# An antibody Fv against the BRCT domain of a DNA ligase

Our target was the BRCT domain of DNA ligase from Trichormus variabilis.

Target sequence: NANLKLVGKTFVITGTLPTLKRDEAKALIQKAGGKITESVSKKTDYLVVGEDAGSKLEKAQTLGIKQLSEAELLKILA

Starting Fv: VH: QVQLVQSGAEVKKPGASVKVSCKAFGYSLTQYLIHWVRQAPGQGLEWVGWIDPEDGDTNYAQKFQGRVTMTRDTSISTAYMELSRLRSDDTAVYYCARFEYGKPFFAIWGQGTMVTVSS VL: DIQMTQSPSSVSASVGDRVTIACRASESNTENFNWYQQRPGKAPQLLIYAASNLYSGVPSRFSGSGSGTDFTLTINSLQPEDFATYYCQQYGLLTVTFGGGTKLEIK

In silico complex, binder last:
């Protein structure tokens, strides 16, 4: 897409985001060239973390994966 | 109240298998990895592995690869650990445990299940 | 796998003493490094998380220090209830590793 700020970056989303539904957040990331996966791995660049985050937060922490709030994600996409 | 409740003590013969259950109360099982940790009498703590109850993904300590299987049944909020081809040195208390929310340390432990392997 | 070397394996000390327990990790992971106390017949209980942060309700005579690969648990002014076994623990690369334990015996 024209913006493509997230090309080459892989994201996992966990928990309930304050304003975006999961599918909306995925679409925004994909439109910007990012990849969405369901599992956290060493290759994951960012975990987008909402309320009541699940087991994916534990995995991200042990791998040193950078965490983003919804607000931080939206700032990147602005 | 958040707690993990395990199945009762087991006595097994060498070569058999044992399956220990861990039922979660007061929270959604799928929110946390369930870790299993064992402790032989008079010995230290030994991590066995974890299961991600959300998707069934697992990670086992190298020592247990090929002998341990971790599963879950989310409809009854229960995780399981099965250890096969039991040996006498598998005699231990087996704990399930989970981390504190957002912190990589064990805050909630099950009460432990004694598994005795003897001839 | 991460290796954890904990020393000493046991220590005998008197009430009021200062005791130091060491743990060395094969890989650096200060943020995911923790200390536990285990009393006989009970599950371990958290004392220190992220190397130096005292867990809620833990007496201030306990402290943790260190970074990178070398970590220390210190108990100042040892009390009778501190008779227990102490473990270091790390969570890195999707695995958990415990140190071998240090049994603290009160003289």
């Amino acid at each position: 897409n024209a913006n493509l700020k997230l090309v080459g970056k892989t994201f996992v989303i966990t928990g309930t985001l304050p304003t975006l539904k999961r599918d909306e957040a995925k679409a925004l990331i994909q439109k910007a060239g990012g990849k969405i996966t369901e599992s956290v791995s060493k290759k994951t660049d960012y975990l987008v973390v909402g309320e009541d985050a699940g087991s994916k937060l534990e995995k991200a922490q042990t791998l040193g994966i950078k965490q983003l709030s919804e607000a931080e994600l939206l700032k990147i996409l602005a | 109240q958040v707690q993990l409740v395990q199945s009762g003590a087991e006595v097994k013969k060498p070569g058999a298998s044992v399956k220990v259950s861990c039922k979660a109360f007061g929270y959604s099982l799928t929110q946390y990895l369930i870790h299993w940790v064992r402790q032989a009498p008079g010995q230290g703590l030994e991590w066995v592995g974890w299961i991600d109850p959300e998707d069934g993904d697992t990670n086992y300590a190298q020592k247990f690869q090929g002998r341990v299987t971790m599963t879950r049944d989310t409809s009854i909020s229960t995780a399981y650990m099965e250890l096969s081809r039991l040996r006498s040195d598998d005699t231990a208390v087996y704990y399930c445990a989970r981390f504190e929310y957002g912190k990589p340390f064990f805050a909630i432990w099950g009460q432990g299940t004694m598994v005795t392997v003897s001839s | 796998d991460i290796q954890m070397t904990q020393s000493p394996s046991s220590v005998s000390a008197s009430v009021g003493d200062r005791v130091t327990i060491a743990c060395r990790a094969s890989e650096s992971n200060t943020e995911n490094f923790n200390w536990y106390q285990q009393r006989p017949g009970k599950a371990p209980q958290l004392l220190i998380y992220a190397a130096s942060n005292l867990y809620s309700g833990v007496p201030s005579r306990f402290s943790g220090s260190g970074s990178g690969t070398d970590f220390t648990l210190t108990i100042n002014s040892l009390q009778p209830e501190d008779f227990a076994t102490y473990y270091c623990q790390q969570y890195g690369l999707l695995t958990v590793t415990f140190g071998g334990g240090t049994k603290l015996e009160i003289k």

Every structure and outcome here was a computer prediction, with nothing measured at the bench.

## CDR-H3 and CDR-H2

We begin with VH G102Q, numbering sequentially along each chain, and it was predicted to be damaging. In the parent, meaning the best design so far, this CDR-H3 glycine hydrogen-bonded through its backbone to target Gln61. The variant could not be placed reliably, so we can only infer that glutamine crowded or reshaped the loop.

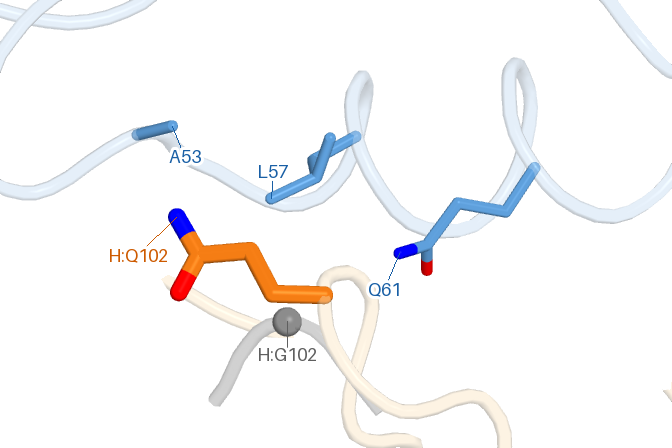
VH G102Q laid onto the parent's pose, with the old residue gray, the new one orange, and target Ala53, Leu57 and Gln61 blue. These views use one predicted model apiece and draw its polar contacts as dashes; a bond that most other predictions lack is treated as absent in the text.

In CDR-H2, VH D57S was predicted to diminish binding. The aspartate had formed a salt bridge with target Lys59, which a neutral serine cannot do. No trustworthy complex emerged, but the missing charge was a likely cause.

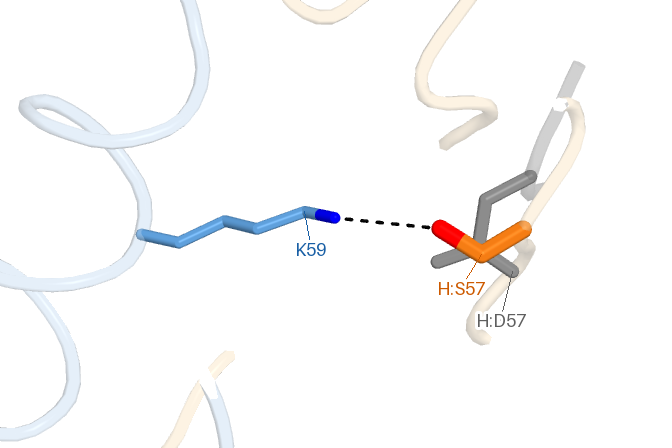
VH D57S beside target Lys59.

Back in CDR-H3, VH P104L was predicted to boost binding greatly. Proline had made no consistent contact, whereas leucine rested against target Gln61, probably thanks to its longer nonpolar reach. New hydrogen bonds joined VH Glu54 to target Ser55 and VL Tyr91 to target Glu58, and VH Tyr101 met target Leu57, although VL Gly92 lost its backbone bond to target Thr62. This variant became the parent.

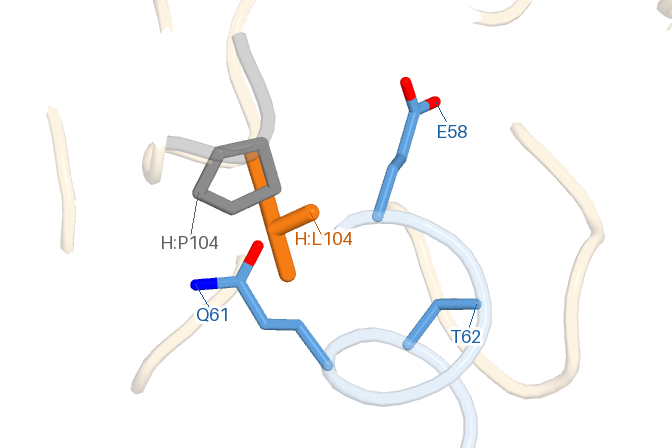
VH P104L with target Glu58, Gln61 and Thr62.

## Both chains along the target helix

With VH D57E/VL L93D, predicted binding was improved. VH Glu57 preserved the salt bridge to target Lys59. In CDR-L3, VL Asp93 kept the backbone hydrogen bonds to target Thr62 and added a salt bridge to Lys42, in a target loop. That new charge pair may have helped, but the replacements came together, so we cannot credit either alone. Both were carried forward.

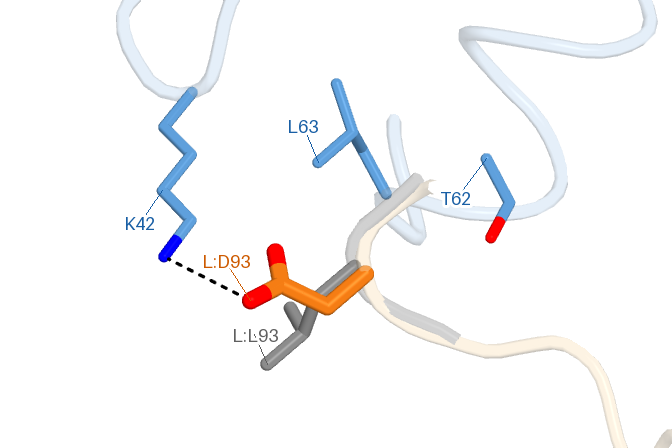
VL L93D with target Lys42, Thr62 and Leu63.

The VH L104T variant was predicted to bind far worse. It gave up the leucine lying against target Gln61 and yielded no dependable structure. Threonine is shorter and more polar, and presumably it, like proline, could not cover that patch of helix.

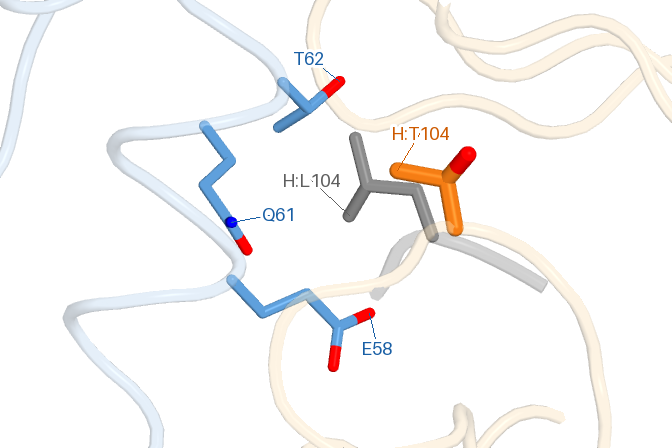
VH L104T laid onto the parent's pose, with target Glu58, Gln61 and Thr62.

VH E54D, in CDR-H2, left predicted binding essentially unchanged. Glutamate had hydrogen-bonded to target Ser55, while the shorter aspartate only grazed it. That bond apparently counted for little, and the parent kept its glutamate.

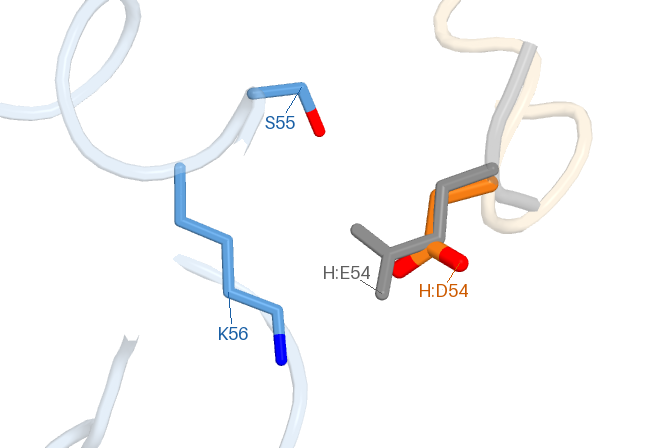
VH E54D near target Ser55 and Lys56.

In CDR-L3, VL L94I was predicted to be harmful. Leucine had nestled against target Lys59, Thr62 and Leu63. Isoleucine held the latter two, along with the backbone bond to Thr62, but lost Lys59. These side chains are isomers, so the position of the branch seemed to matter.

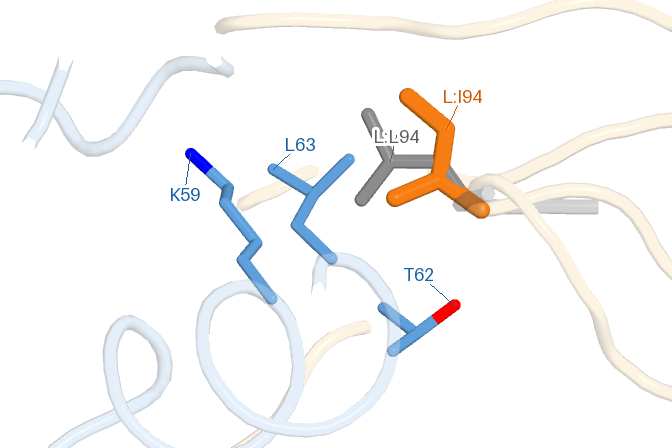
VL L94I with target Lys59, Thr62 and Leu63.

Predicted binding was reduced by VH Y101W/VL D93N. In CDR-H3, tryptophan still touched target Ala53, but it lost the tyrosine's hydrogen bond to that residue's backbone and its contact with target Leu57. The uncharged VL asparagine retained the backbone bonds to target Thr62 without the salt bridge to target Lys42. Either replacement, or both, could have been responsible.

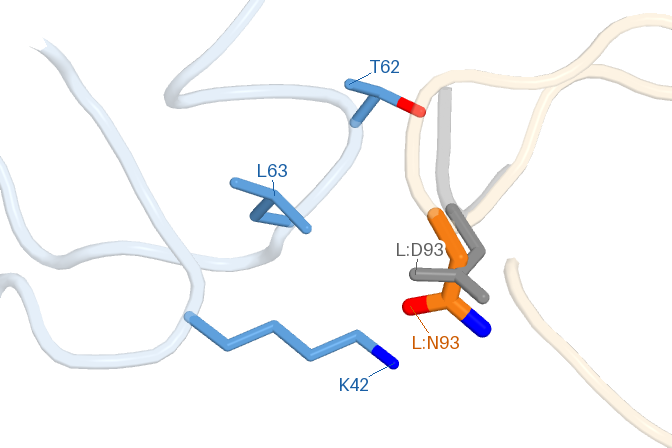
VL D93N with target Lys42, Thr62 and Leu63.

## CDR-H1 and CDR-H3 near the start of the helix

VH Y32N, in CDR-H1, was predicted to be tolerated. Tyrosine had only brushed target Ser55, and asparagine brushed both Ser55 and Glu58. Next door, VH Leu33 gained a backbone hydrogen bond to target Glu58, but with no overall advantage the parent stayed as it was.

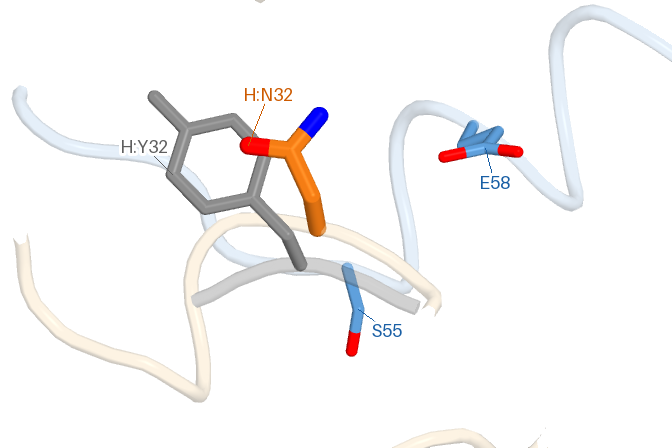
VH Y32N near target Ser55 and Glu58.

At the base of CDR-H3, VH F99R was predicted to be severely damaging. Like phenylalanine, arginine lay against target Glu58, and it added a salt bridge there and a hydrogen bond to the backbone of target Gly54. However, VH Tyr101 lost target Leu57, and VL Asp93 traded its backbone bonds to target Thr62 for packing against target Lys42 and Leu63. Accommodating a long, charged side chain here may have cost more than the new bonds repaid.

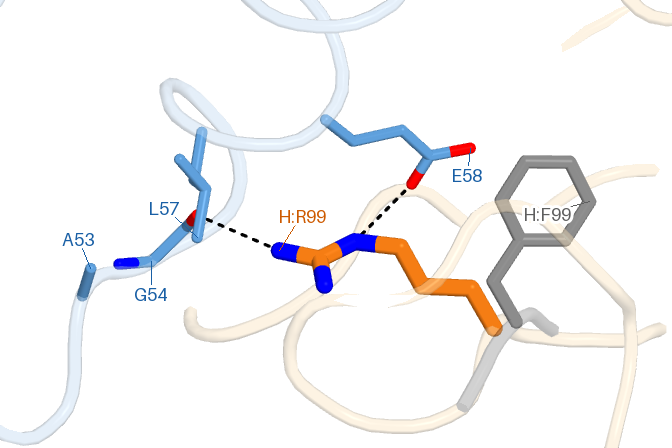
VH F99R with target Ala53, Gly54, Leu57 and Glu58.

The VH Y101T variant was predicted to bind worse. Tyrosine had spanned target Ala53 and Leu57 and bonded to the Ala53 backbone, whereas threonine, probably too short, made no lasting contact. The bond from VH Gly102 to target Gln61 also disappeared, as did the salt bridge from VL Asp93 to target Lys42.

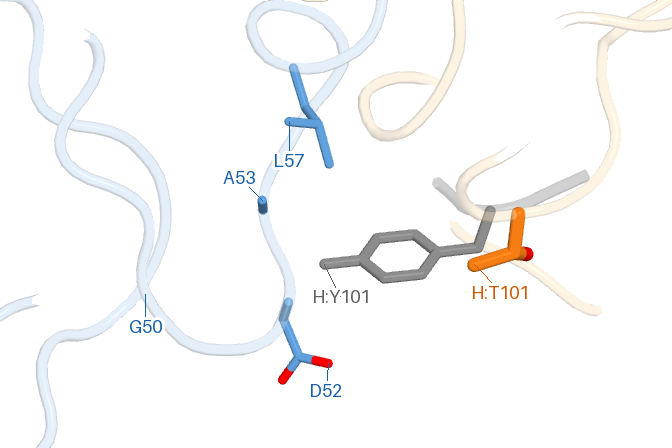
VH Y101T with target Gly50, Asp52, Ala53 and Leu57.

## Around target Thr62 and Ser55

VL G92Q was predicted to be harmless. Glycine and glutamine alike only skimmed target Thr62, which suggested that this CDR-L3 position had room for a side chain but little use for this one. It was not retained.

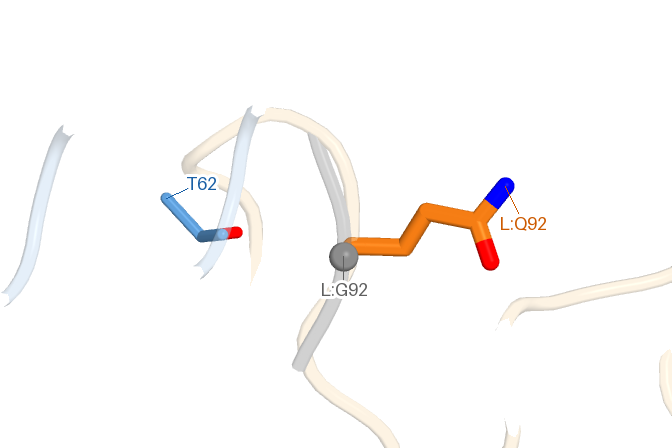
VL G92Q near target Thr62.

With VH T30I, in CDR-H1, predicted binding was again about the same, and the parent stood. Both residues scarcely reached target Ser55, so the extra nonpolar surface apparently had little to cover.

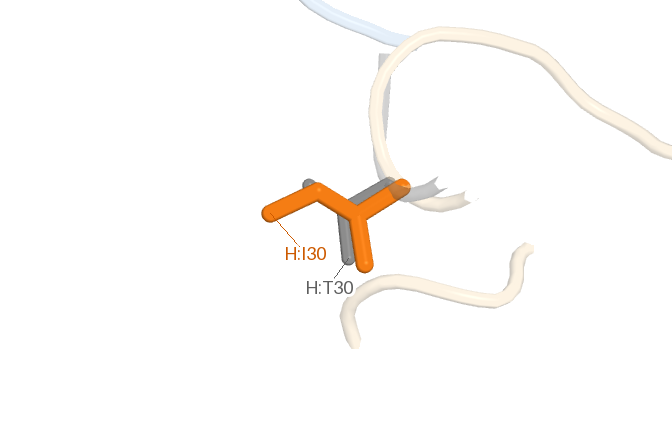
VH T30I, with no target residue close enough to be drawn.

In CDR-H2, VH D52W was predicted to diminish binding sharply. Consider what that aspartate had been doing: it hydrogen-bonded to target Ser55, and it both leaned on target Lys59 and paired with its charge. The variant had no convincing bound arrangement. Lost charge and added bulk were both plausible causes.

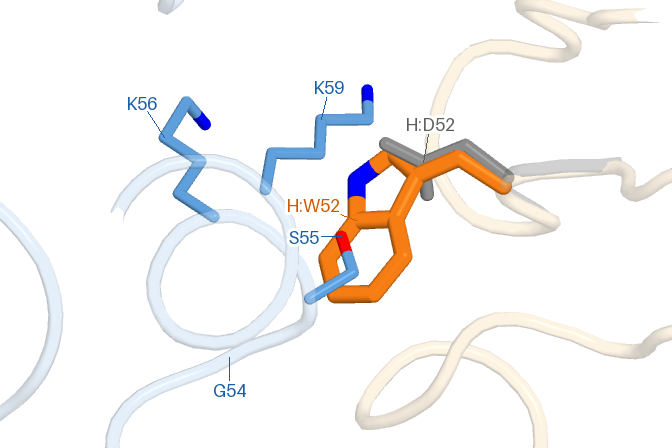
VH D52W laid onto the parent's pose, with target Gly54, Ser55, Lys56 and Lys59.

VH Y32F was predicted to be neutral and was not kept. Removing the hydroxyl left the same glancing contact with target Ser55. Since asparagine had also been tolerated, this side chain seemed to contribute little.

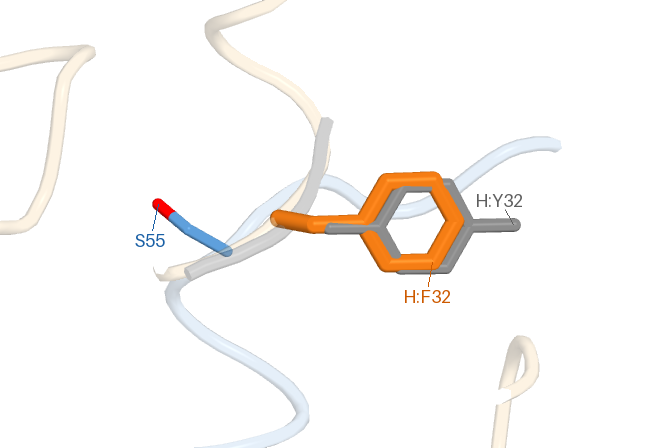
VH Y32F near target Ser55.

## CDR-H3 facing target Ala53 and Glu58

Predicted binding was greatly reduced with VH Y101S. Like threonine, serine failed to maintain the tyrosine's contacts with target Ala53 and Leu57, and VH Glu54 also lost its bond to target Ser55. A hydroxyl apparently needed the ring to carry it within reach. The contacts did not clearly explain why serine cost more than threonine.

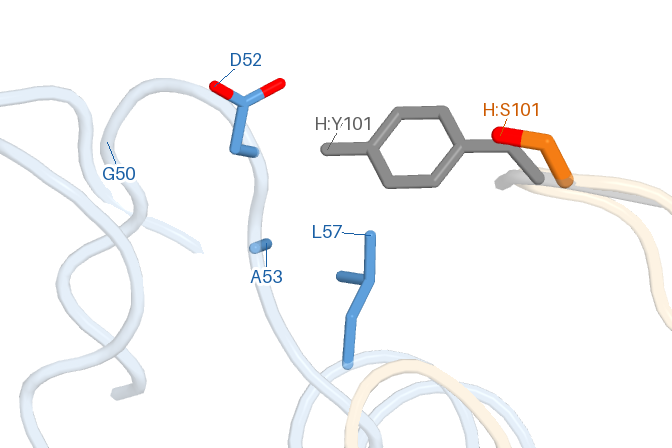
VH Y101S with target Gly50, Asp52, Ala53 and Leu57.

VH F99V was predicted to be advantageous. Valine still sat against target Glu58, while VH Leu33 gained a backbone hydrogen bond to that residue and VH Leu104 reached target Thr62. In exchange, Thr62 lost one backbone bond from VL Asp93 and its packing with VL Leu94. A compact nonpolar residue perhaps let VH settle against the helix better than phenylalanine or arginine did. The replacement was kept.

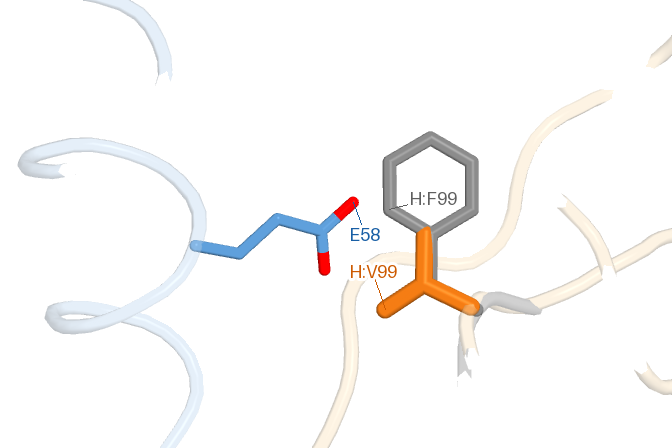
VH F99V beside target Glu58.

## The whole interface

The best design overall carried VH D57E/F99V/P104L and VL L93D, and it was predicted to bind far better than the starting Fv, with a confidently modelled interface.

Final Fv: VH: QVQLVQSGAEVKKPGASVKVSCKAFGYSLTQYLIHWVRQAPGQGLEWVGWIDPEDGETNYAQKFQGRVTMTRDTSISTAYMELSRLRSDDTAVYYCARVEYGKLFFAIWGQGTMVTVSS VL: DIQMTQSPSSVSASVGDRVTIACRASESNTENFNWYQQRPGKAPQLLIYAASNLYSGVPSRFSGSGSGTDFTLTINSLQPEDFATYYCQQYGDLTVTFGGGTKLEIK

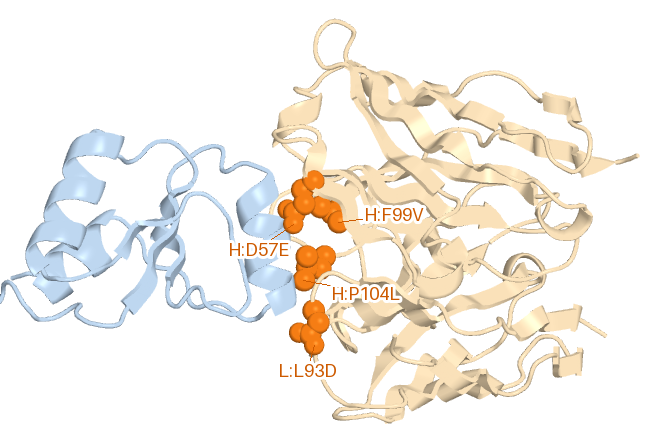
The final complex, with the target pale blue, the binder pale orange, and side chains that differ from the start as orange spheres.

So what did this target want? Around target Lys59, the predictions favored acidic side chains at VH 52 and 57, with VH Leu33, VH Trp50 and VL Leu94 packed against the lysine. Target Glu58 took hydrogen bonds from VH His35, VL Tyr91 and the VH Leu33 backbone, and beside it the preference was for nonpolar residues: a compact valine at VH 99, and a leucine at VH 104 that extended to target Gln61 and Thr62.

The predictions also favored tyrosine at VH 101, reaching the target loop at Ala53, and glycine at VH 102. The case for aspartate at VL 93 was less certain, because it was never tested alone and its salt bridge to target Lys42 was not among the final contacts. VH 30, 32 and 54 and VL 92 accepted the replacements tried.

What the predictions argued against was removing the acids around target Lys59, shrinking VH 101 or 104, putting glutamine at VH 102, moving the branch at VL 94, or placing arginine at VH 99, however inviting the charge on target Glu58 looked.